The target is a DUF4258 domain-containing protein from Alicyclobacillus, and the sequence used here may be just one domain of it.

Target sequence: MLDDGWTDLNHGRSFEEVWEDLQQALVRHLGLGYISRSKHAVLQMTARNIDFADIQYVVENNLPDEMYRPNEYPYGEQPFSNLDPVFSITGQDKKGRWITVAVVVRIRYGRLHFGIITAIAPVSPKSRHRNVKHAAQVAL

The starting design is a 70-residue helical minibinder: MSERIERLLREIARYMSESQRELVRRAVEKMRRRGYSDEVIEDFLEMILYAVMQGRFEQYLESFRRFARQ

Here is the predicted structure of the unmutated complex.
Amino acid sequence: MLDDGWTDLNHGRSFEEVWEDLQQALVRHLGLGYISRSKHAVLQMTARNIDFADIQYVVENNLPDEMYRPNEYPYGEQPFSNLDPVFSITGQDKKGRWITVAVVVRIRYGRLHFGIITAIAPVSPKSRHRNVKHAAQVAL
Amino acid sequence: MSERIERLLREIARYMSESQRELVRRAVEKMRRRGYSDEVIEDFLEMILYAVMQGRFEQYLESFRRFARQ
Repeated sequence: MLDDGWTDLNHGRSFEEVWEDLQQALVRHLGLGYISRSKHAVLQMTARNIDFADIQYVVENNLPDEMYRPNEYPYGEQPFSNLDPVFSITGQDKKGRWITVAVVVRIRYGRLHFGIITAIAPVSPKSRHRNVKHAAQVAL
Repeated sequence: MSERIERLLREIARYMSESQRELVRRAVEKMRRRGYSDEVIEDFLEMILYAVMQGRFEQYLESFRRFARQ
């Protein structure tokens, strides 16, 4: 697979090198509101009173828990169906809430596009919040 | 393979036909080959266990067939 979303993103670099660039871009896009949200993510953010600033703080201060290639994201109602890479980031917002955010990263016409597909706080579905529990323990 | 993964697979199998068990086994084997951590596999299996206990596993079958086929 020569030009899938991950190949375009990594250019032969390590995960950490790729994330350093993506983190800066994602923080900027969140601050400007230039980020899409799935219908599910809109409902989650509304129900839990999570805004872009909360997510920006989490992204700014944490490394991803996991990165998933296309067709490798194992969660949600359609597991293994993501067309683009997904990054999962877990951390505390400024209010002290633990948030897990899953962000899809697309390249379209040479430009980065981010989408929020999941935003969870403070309730932890059993399988989706294991990393949140471990992160909370480590952060103390 | 972690002891917890093995326990989750045994519990899930109670709700499945043999062909469904095989699909889940192949999916887990592929997840391990693709470098998923044991923690991610455990979280995935917990999601599946919850779904099968509620009678909702059918919604995942096509996704599993596609993933495990590769």

The site is mostly loop. It runs from a short strand, target residues E66 to Y68, through a stretch that includes R69, E72, P74, Y75, P79, F80 and S81, with a second patch around N131 to K133. All structures and outcomes here come from computer prediction, with nothing measured at the bench. Each candidate makes one substitution in the binder and is compared with the current lead, initially the starting design.

What happens when M47E puts an acid into helix 3?

Result: The modelled interface deteriorates sharply. The methionine rests against target Y75, whereas the glutamate candidate cannot be placed with confidence. A charged group is probably a poor substitute for a flexible, greasy chain beside that ring.

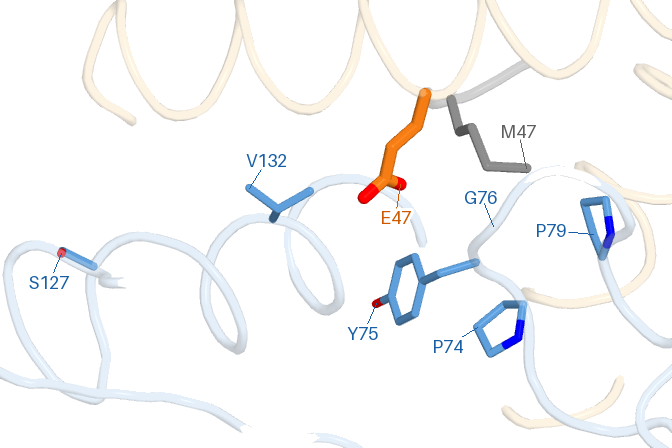
M47E near target P74, Y75 and P79, with the old side chain gray, the new one orange and target residues blue. These views use one predicted model apiece and draw its polar contacts as dashes; the discussion ignores those that don't recur across predictions.

How about the opposite swap, E39M, earlier in that helix?

Result: Predicted binding is about the same. The glutamate only grazes target R130 and N131. Methionine lies against R130, but this brings no evident benefit, and the lead stays.

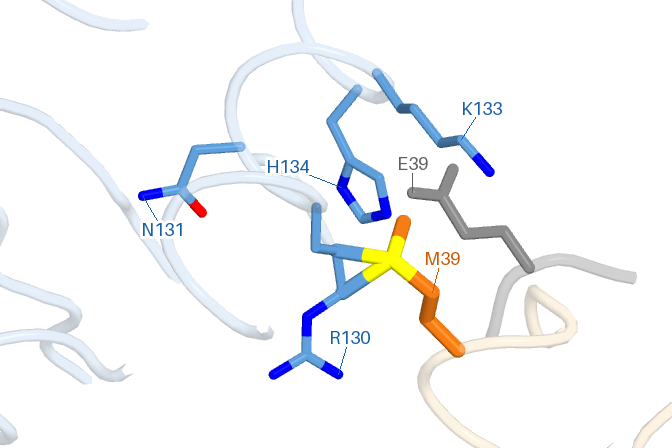
E39M beside target R130 and N131.

What does reversing a charge in helix 2 do, with R34E?

Result: It is predicted to diminish binding greatly. The arginine forms a salt bridge with target E72, and without it no reliable pose emerges. Glutamate would set one acid against another, likely turning attraction into repulsion.

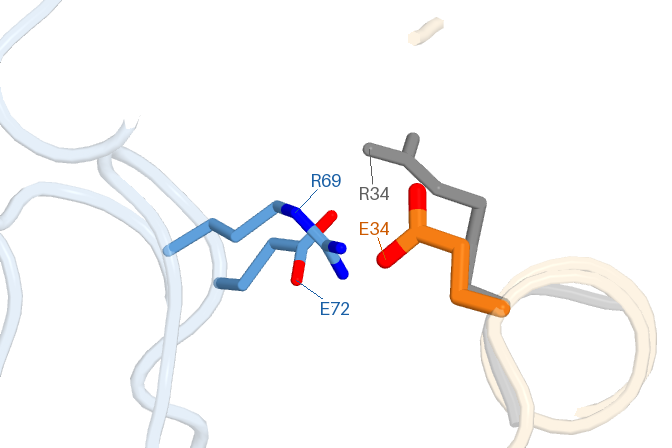
R34E overlaid on the earlier pose, with target R69 and E72.

And Y36A, in the loop between helices 2 and 3?

Result: The modelled interface deteriorates. The tyrosine packs against target Y68, E72 and P74 and hydrogen bonds to the E72 backbone. Alanine has neither the ring nor the hydroxyl for those jobs, which may be why its placement is uncertain.

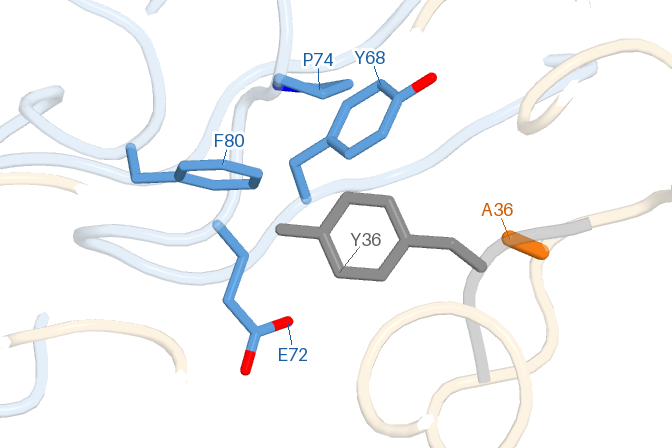
Y36A with target Y68, E72 and P74.

How does F67L fare near the end of helix 4?

Result: Predicted binding falls steeply. The phenylalanine sits against target F80, while the leucine version finds no convincing pose. Leucine is also hydrophobic, so the size or flat face of the ring seems to matter.

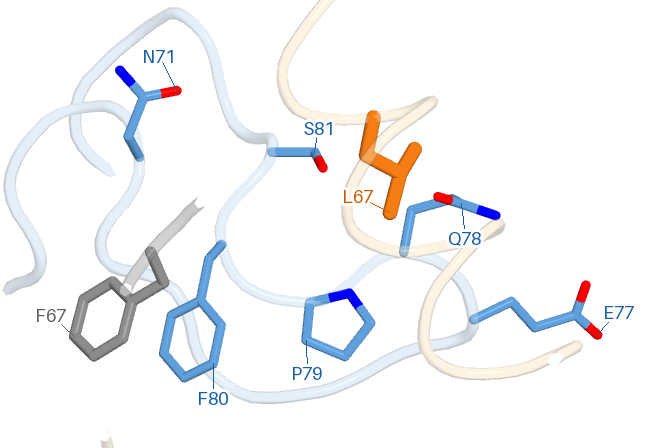
F67L overlaid on the earlier pose, near target P79, F80 and S81.

What follows from F44R in the middle of helix 3?

Result: A large deterioration of the modelled interface. Binder F44 nestles against target P74 and F80, and the arginine candidate has no dependable docking position. Burying a charge between those nonpolar rings is probably costly.

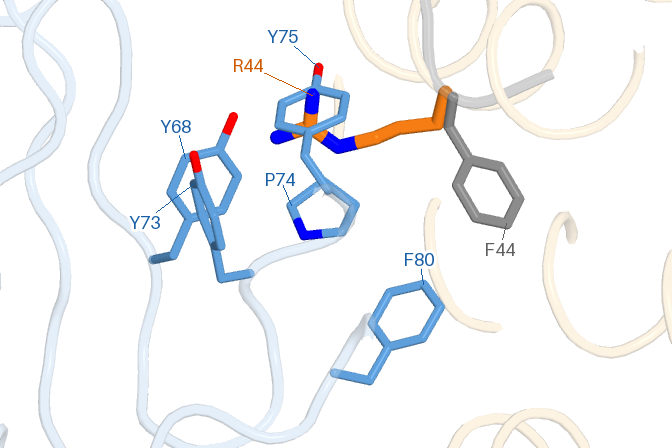
F44R overlaid on the earlier pose, with target P74, Y75 and F80.

Does R66Q, which removes a charge from helix 4, make a difference?

Result: Hardly any is predicted, and the lead stays. The arginine hydrogen bonds to target S81, while glutamine makes no lasting contact. Binder V40 also leaves target E66, and binder E42 and R4 part from target R130. These contacts appear dispensable in this design.

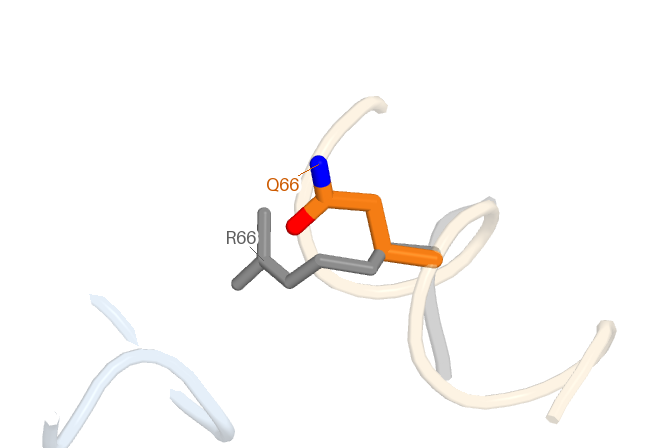
R66Q, with the old binder overlaid on the new pose and no target residue close enough to draw.

What about D43N, an acid-to-amide swap in helix 3?

Result: The modelled interface improves, and this candidate becomes the current lead. Both side chains pack against target Y75, and binder S63 picks up a hydrogen bond to target S81. Asparagine keeps aspartate's shape without its charge, which plausibly sits more comfortably against an aromatic ring.

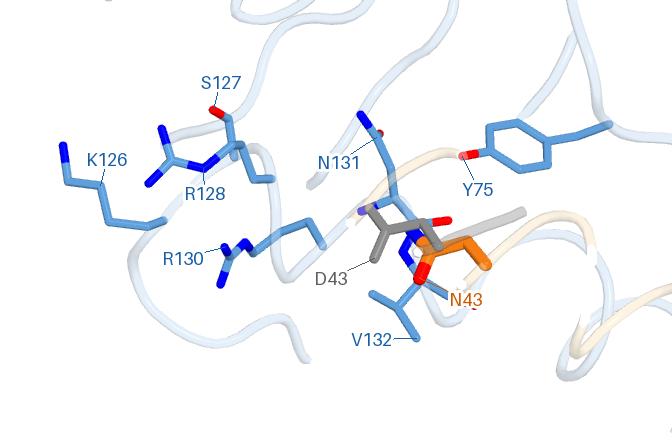
D43N with target Y75, R130 and V132.

What does the new lead make of F67G?

Result: The substitution is predicted to diminish binding severely. Glycine leaves no side chain to meet target F80, and the pose becomes uncertain. It may also loosen the helix, but the similar outcome with leucine points to the missing ring.

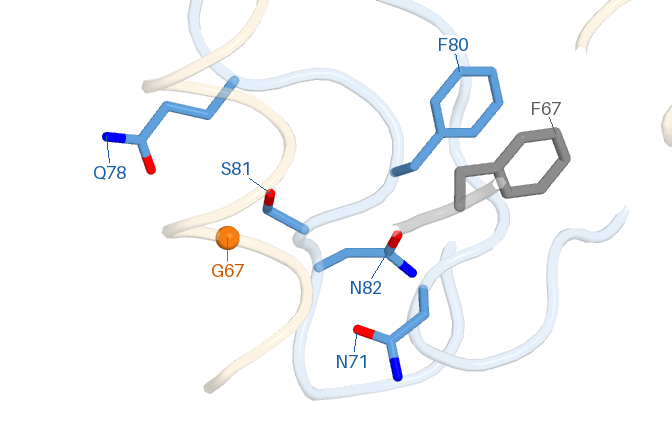
F67G overlaid on the earlier pose, near target F80 and S81.

What if S63Q lengthens a polar side chain in helix 4?

Result: Predicted binding weakens. Serine hydrogen bonds to the target's P79 backbone and to S81, whereas glutamine merely leans on P79. Binder R34 and F67 gain packing with target E72, but binder Y60 loses target E77 and binder F64 loses target P79. The longer chain seems to fit this spot less well.

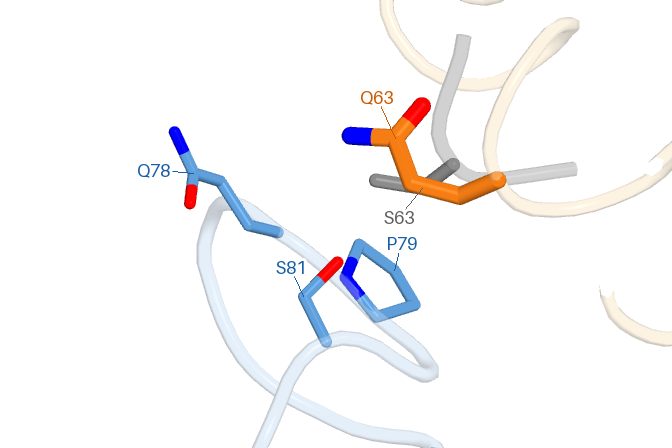
S63Q with target Q78, P79 and S81.

Does E46I, a branched hydrophobe in helix 3, change things?

Result: The modelled interface is essentially unchanged. Neither side chain keeps a steady hold on the target in this pose, so the lead retains its glutamate.

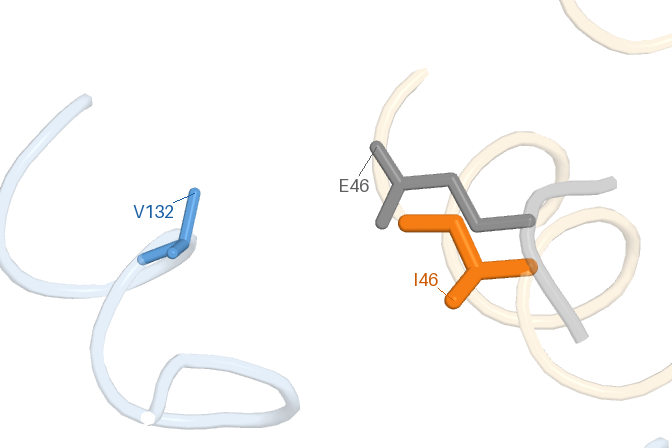
E46I near target V132.

How does a larger ring in helix 4, Y60W, turn out?

Result: The modelled interface deteriorates badly. Tyrosine lies against target E77 and P79, but the tryptophan candidate yields no trustworthy pose. Its double ring may fit poorly, or the tyrosine hydroxyl may be missed.

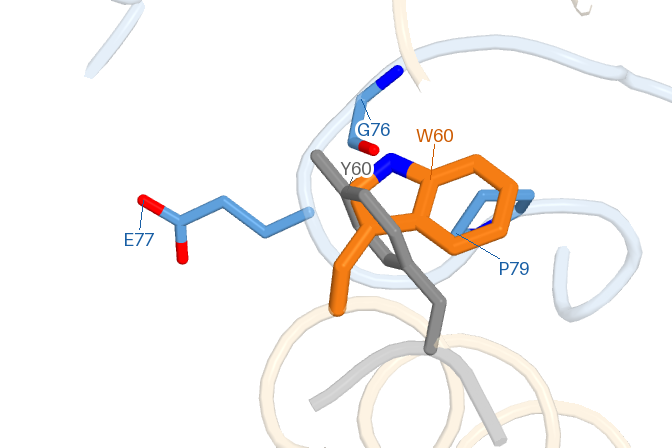
Y60W overlaid on the earlier pose, with target G76, E77 and P79.

What about a small, uncharged residue at position 47, with M47T?

Result: Predicted binding drops a long way. Threonine loses methionine's contact with target Y75 and the binder shifts, separating its F44 from target P74 and breaking the hydrogen bonds from its S63 and R66 to target S81. Taken with M47E, this suggests the position needs both reach and nonpolar character.

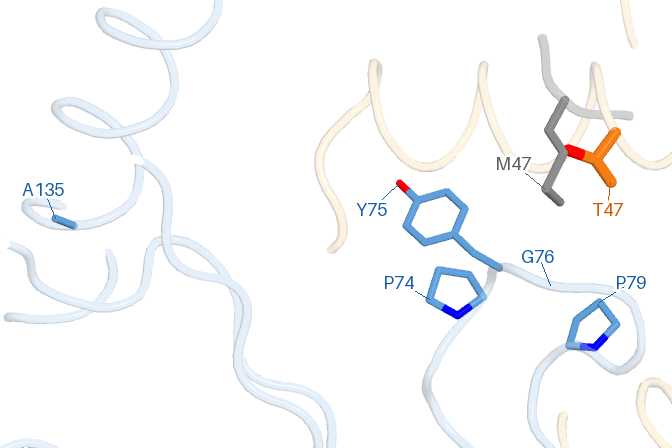
M47T with target P74, Y75 and P79.

Position 39 comes up again: what does E39H do?

Result: It is predicted to boost binding, and joins N43 in the current lead. The glutamate only brushes target R128 and R130, and histidine has no persistent partner, so the contacts do not explain the gain. Losing the acid may not be the whole story, since methionine made no difference in the starting design.

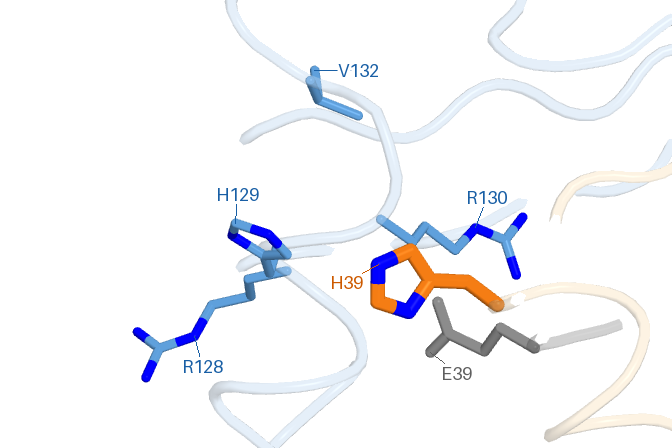
E39H near target R128, H129 and R130.

What happens when Y60F removes only a hydroxyl?

Result: The modelled interface deteriorates markedly. Tyrosine's packing on target E77 and P79 gives way to an uncertain pose. With tryptophan also faring poorly, the hydroxyl looks important, although no specific hydrogen bond is seen that would account for it.

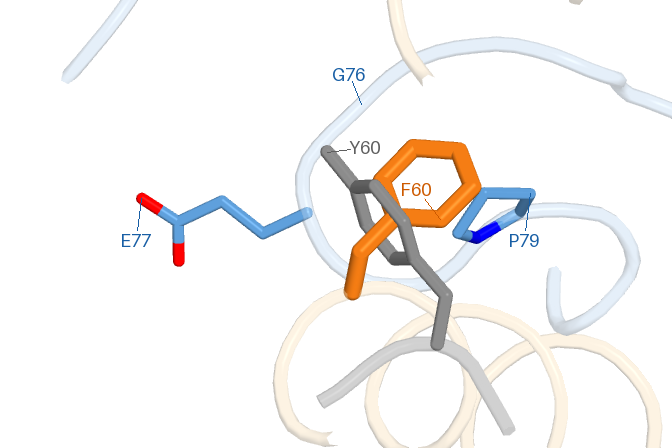
Y60F overlaid on the earlier pose, with target G76, E77 and P79.

And E42L, trading another helix 3 acid for a hydrophobe?

Result: The modelled interface improves, giving a new lead with H39, L42 and N43. Neither residue at position 42 steadily touches the target here, but the pose shifts. Binder R34 now packs against target R69 and E72 and makes a backbone hydrogen bond with R69. Binder Y36 gives up target P74 and its bond to the E72 backbone, and binder S63 its bond to the target's P79 backbone. The benefit appears indirect, perhaps because leucine favors the helix or alters how the binder settles.

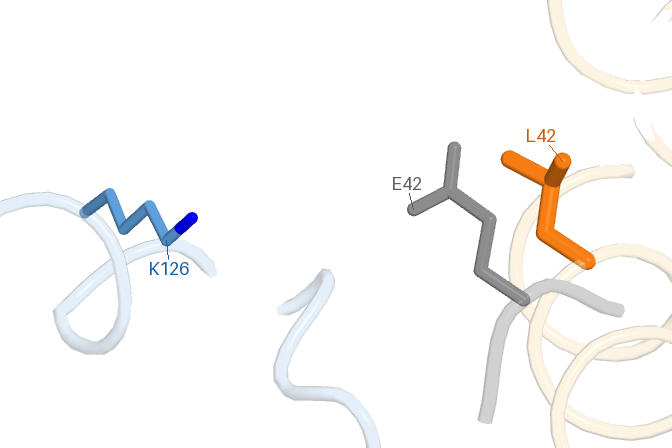
E42L near target K126.

With those substitutions in place, what does reverting N43D do?

Result: It is predicted to diminish binding substantially. Aspartate still packs against target Y75, but the binder slips back, regaining the older Y36 and S63 contacts while its R34 loses the new ones. Position 43 has now been tested in both directions, and each time the neutral amide is preferred.

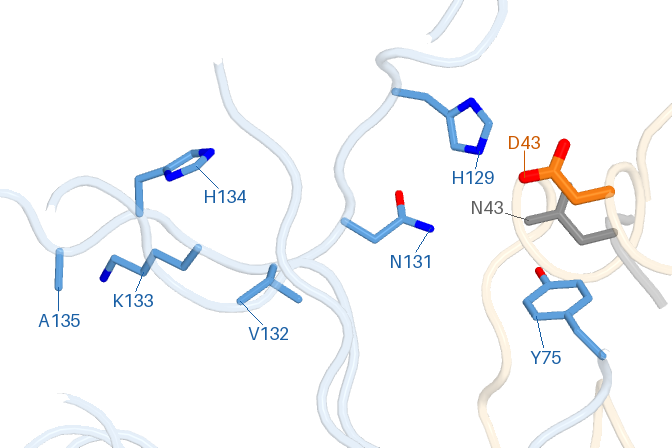
N43D with target Y75, N131 and V132.

How does R66H play out in helix 4?

Result: Predicted binding suffers heavily. The arginine only skims target P79, F80 and S81, and histidine holds no steady contact. The older Y36 and S63 contacts return, while binder R34 loses its backbone bond with target R69 and its packing on E72, and binder Y36 leaves target E66. Glutamine was tolerated earlier, so the cause may be histidine itself or a greater sensitivity of this lead. The slight local contacts do not settle it.

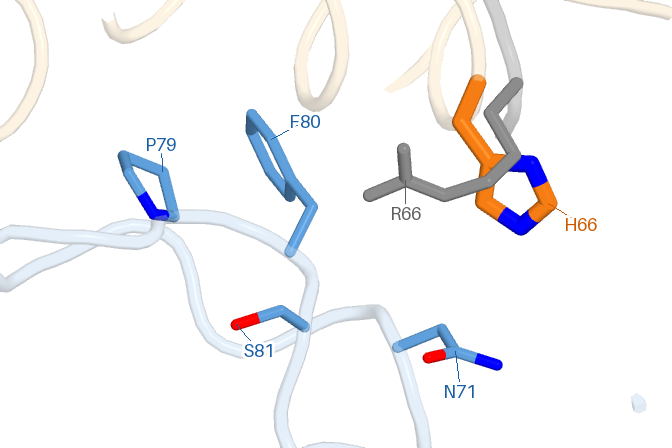
R66H with target P79, F80 and S81.

The best design overall is the E42L candidate, which also carries D43N and E39H. Its modelled interface is confident and far better than that of the starting design.

Final sequence: MSERIERLLREIARYMSESQRELVRRAVEKMRRRGYSDHVILNFLEMILYAVMQGRFEQYLESFRRFARQ

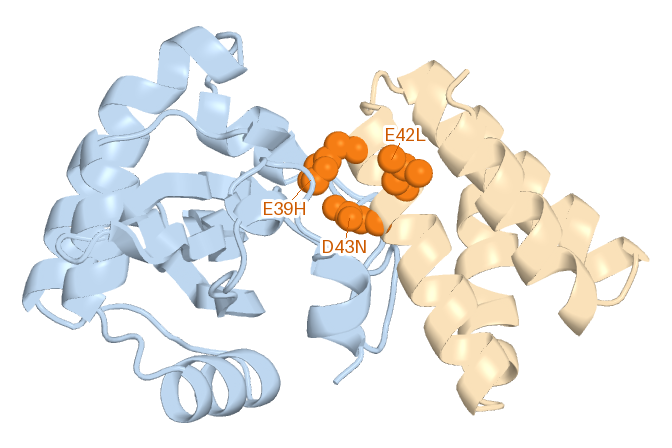
The final complex, with the target pale blue, the binder pale orange and side chains that differ from the start as orange spheres.

The predictions favor a binder that covers the rings of the target's loop with well-fitted nonpolar side chains. That means phenylalanine at 44 against target P74 and F80, phenylalanine at 67 against F80, the long methionine at 47 against Y75, and tyrosine specifically at 60 against P79. Binder M31, V40 and F64 add to this packing, though they were never varied. Beside that patch, the predictions favor arginine at 34 to pair with target E72, and tyrosine at 36 to pack along target E66, Y68 and E72 and supply hydrogen bonds.

In helix 3 they favor neutral asparagine at 43 next to target Y75, plus histidine at 39 and leucine at 42, whose benefits have no direct contact to explain them. Not every acid is unwelcome: binder E46 ends up in a salt bridge with target K133, though it was not varied in that final pose. Serine at 63 and arginine at 66 are the safer choices in helix 4. The things to avoid, by these predictions, are charges at 43, 44 or 47, an acid facing target E72, shrinking the side chains at 36, 47 or 67, and assuming that one aromatic ring can stand in for another at 60.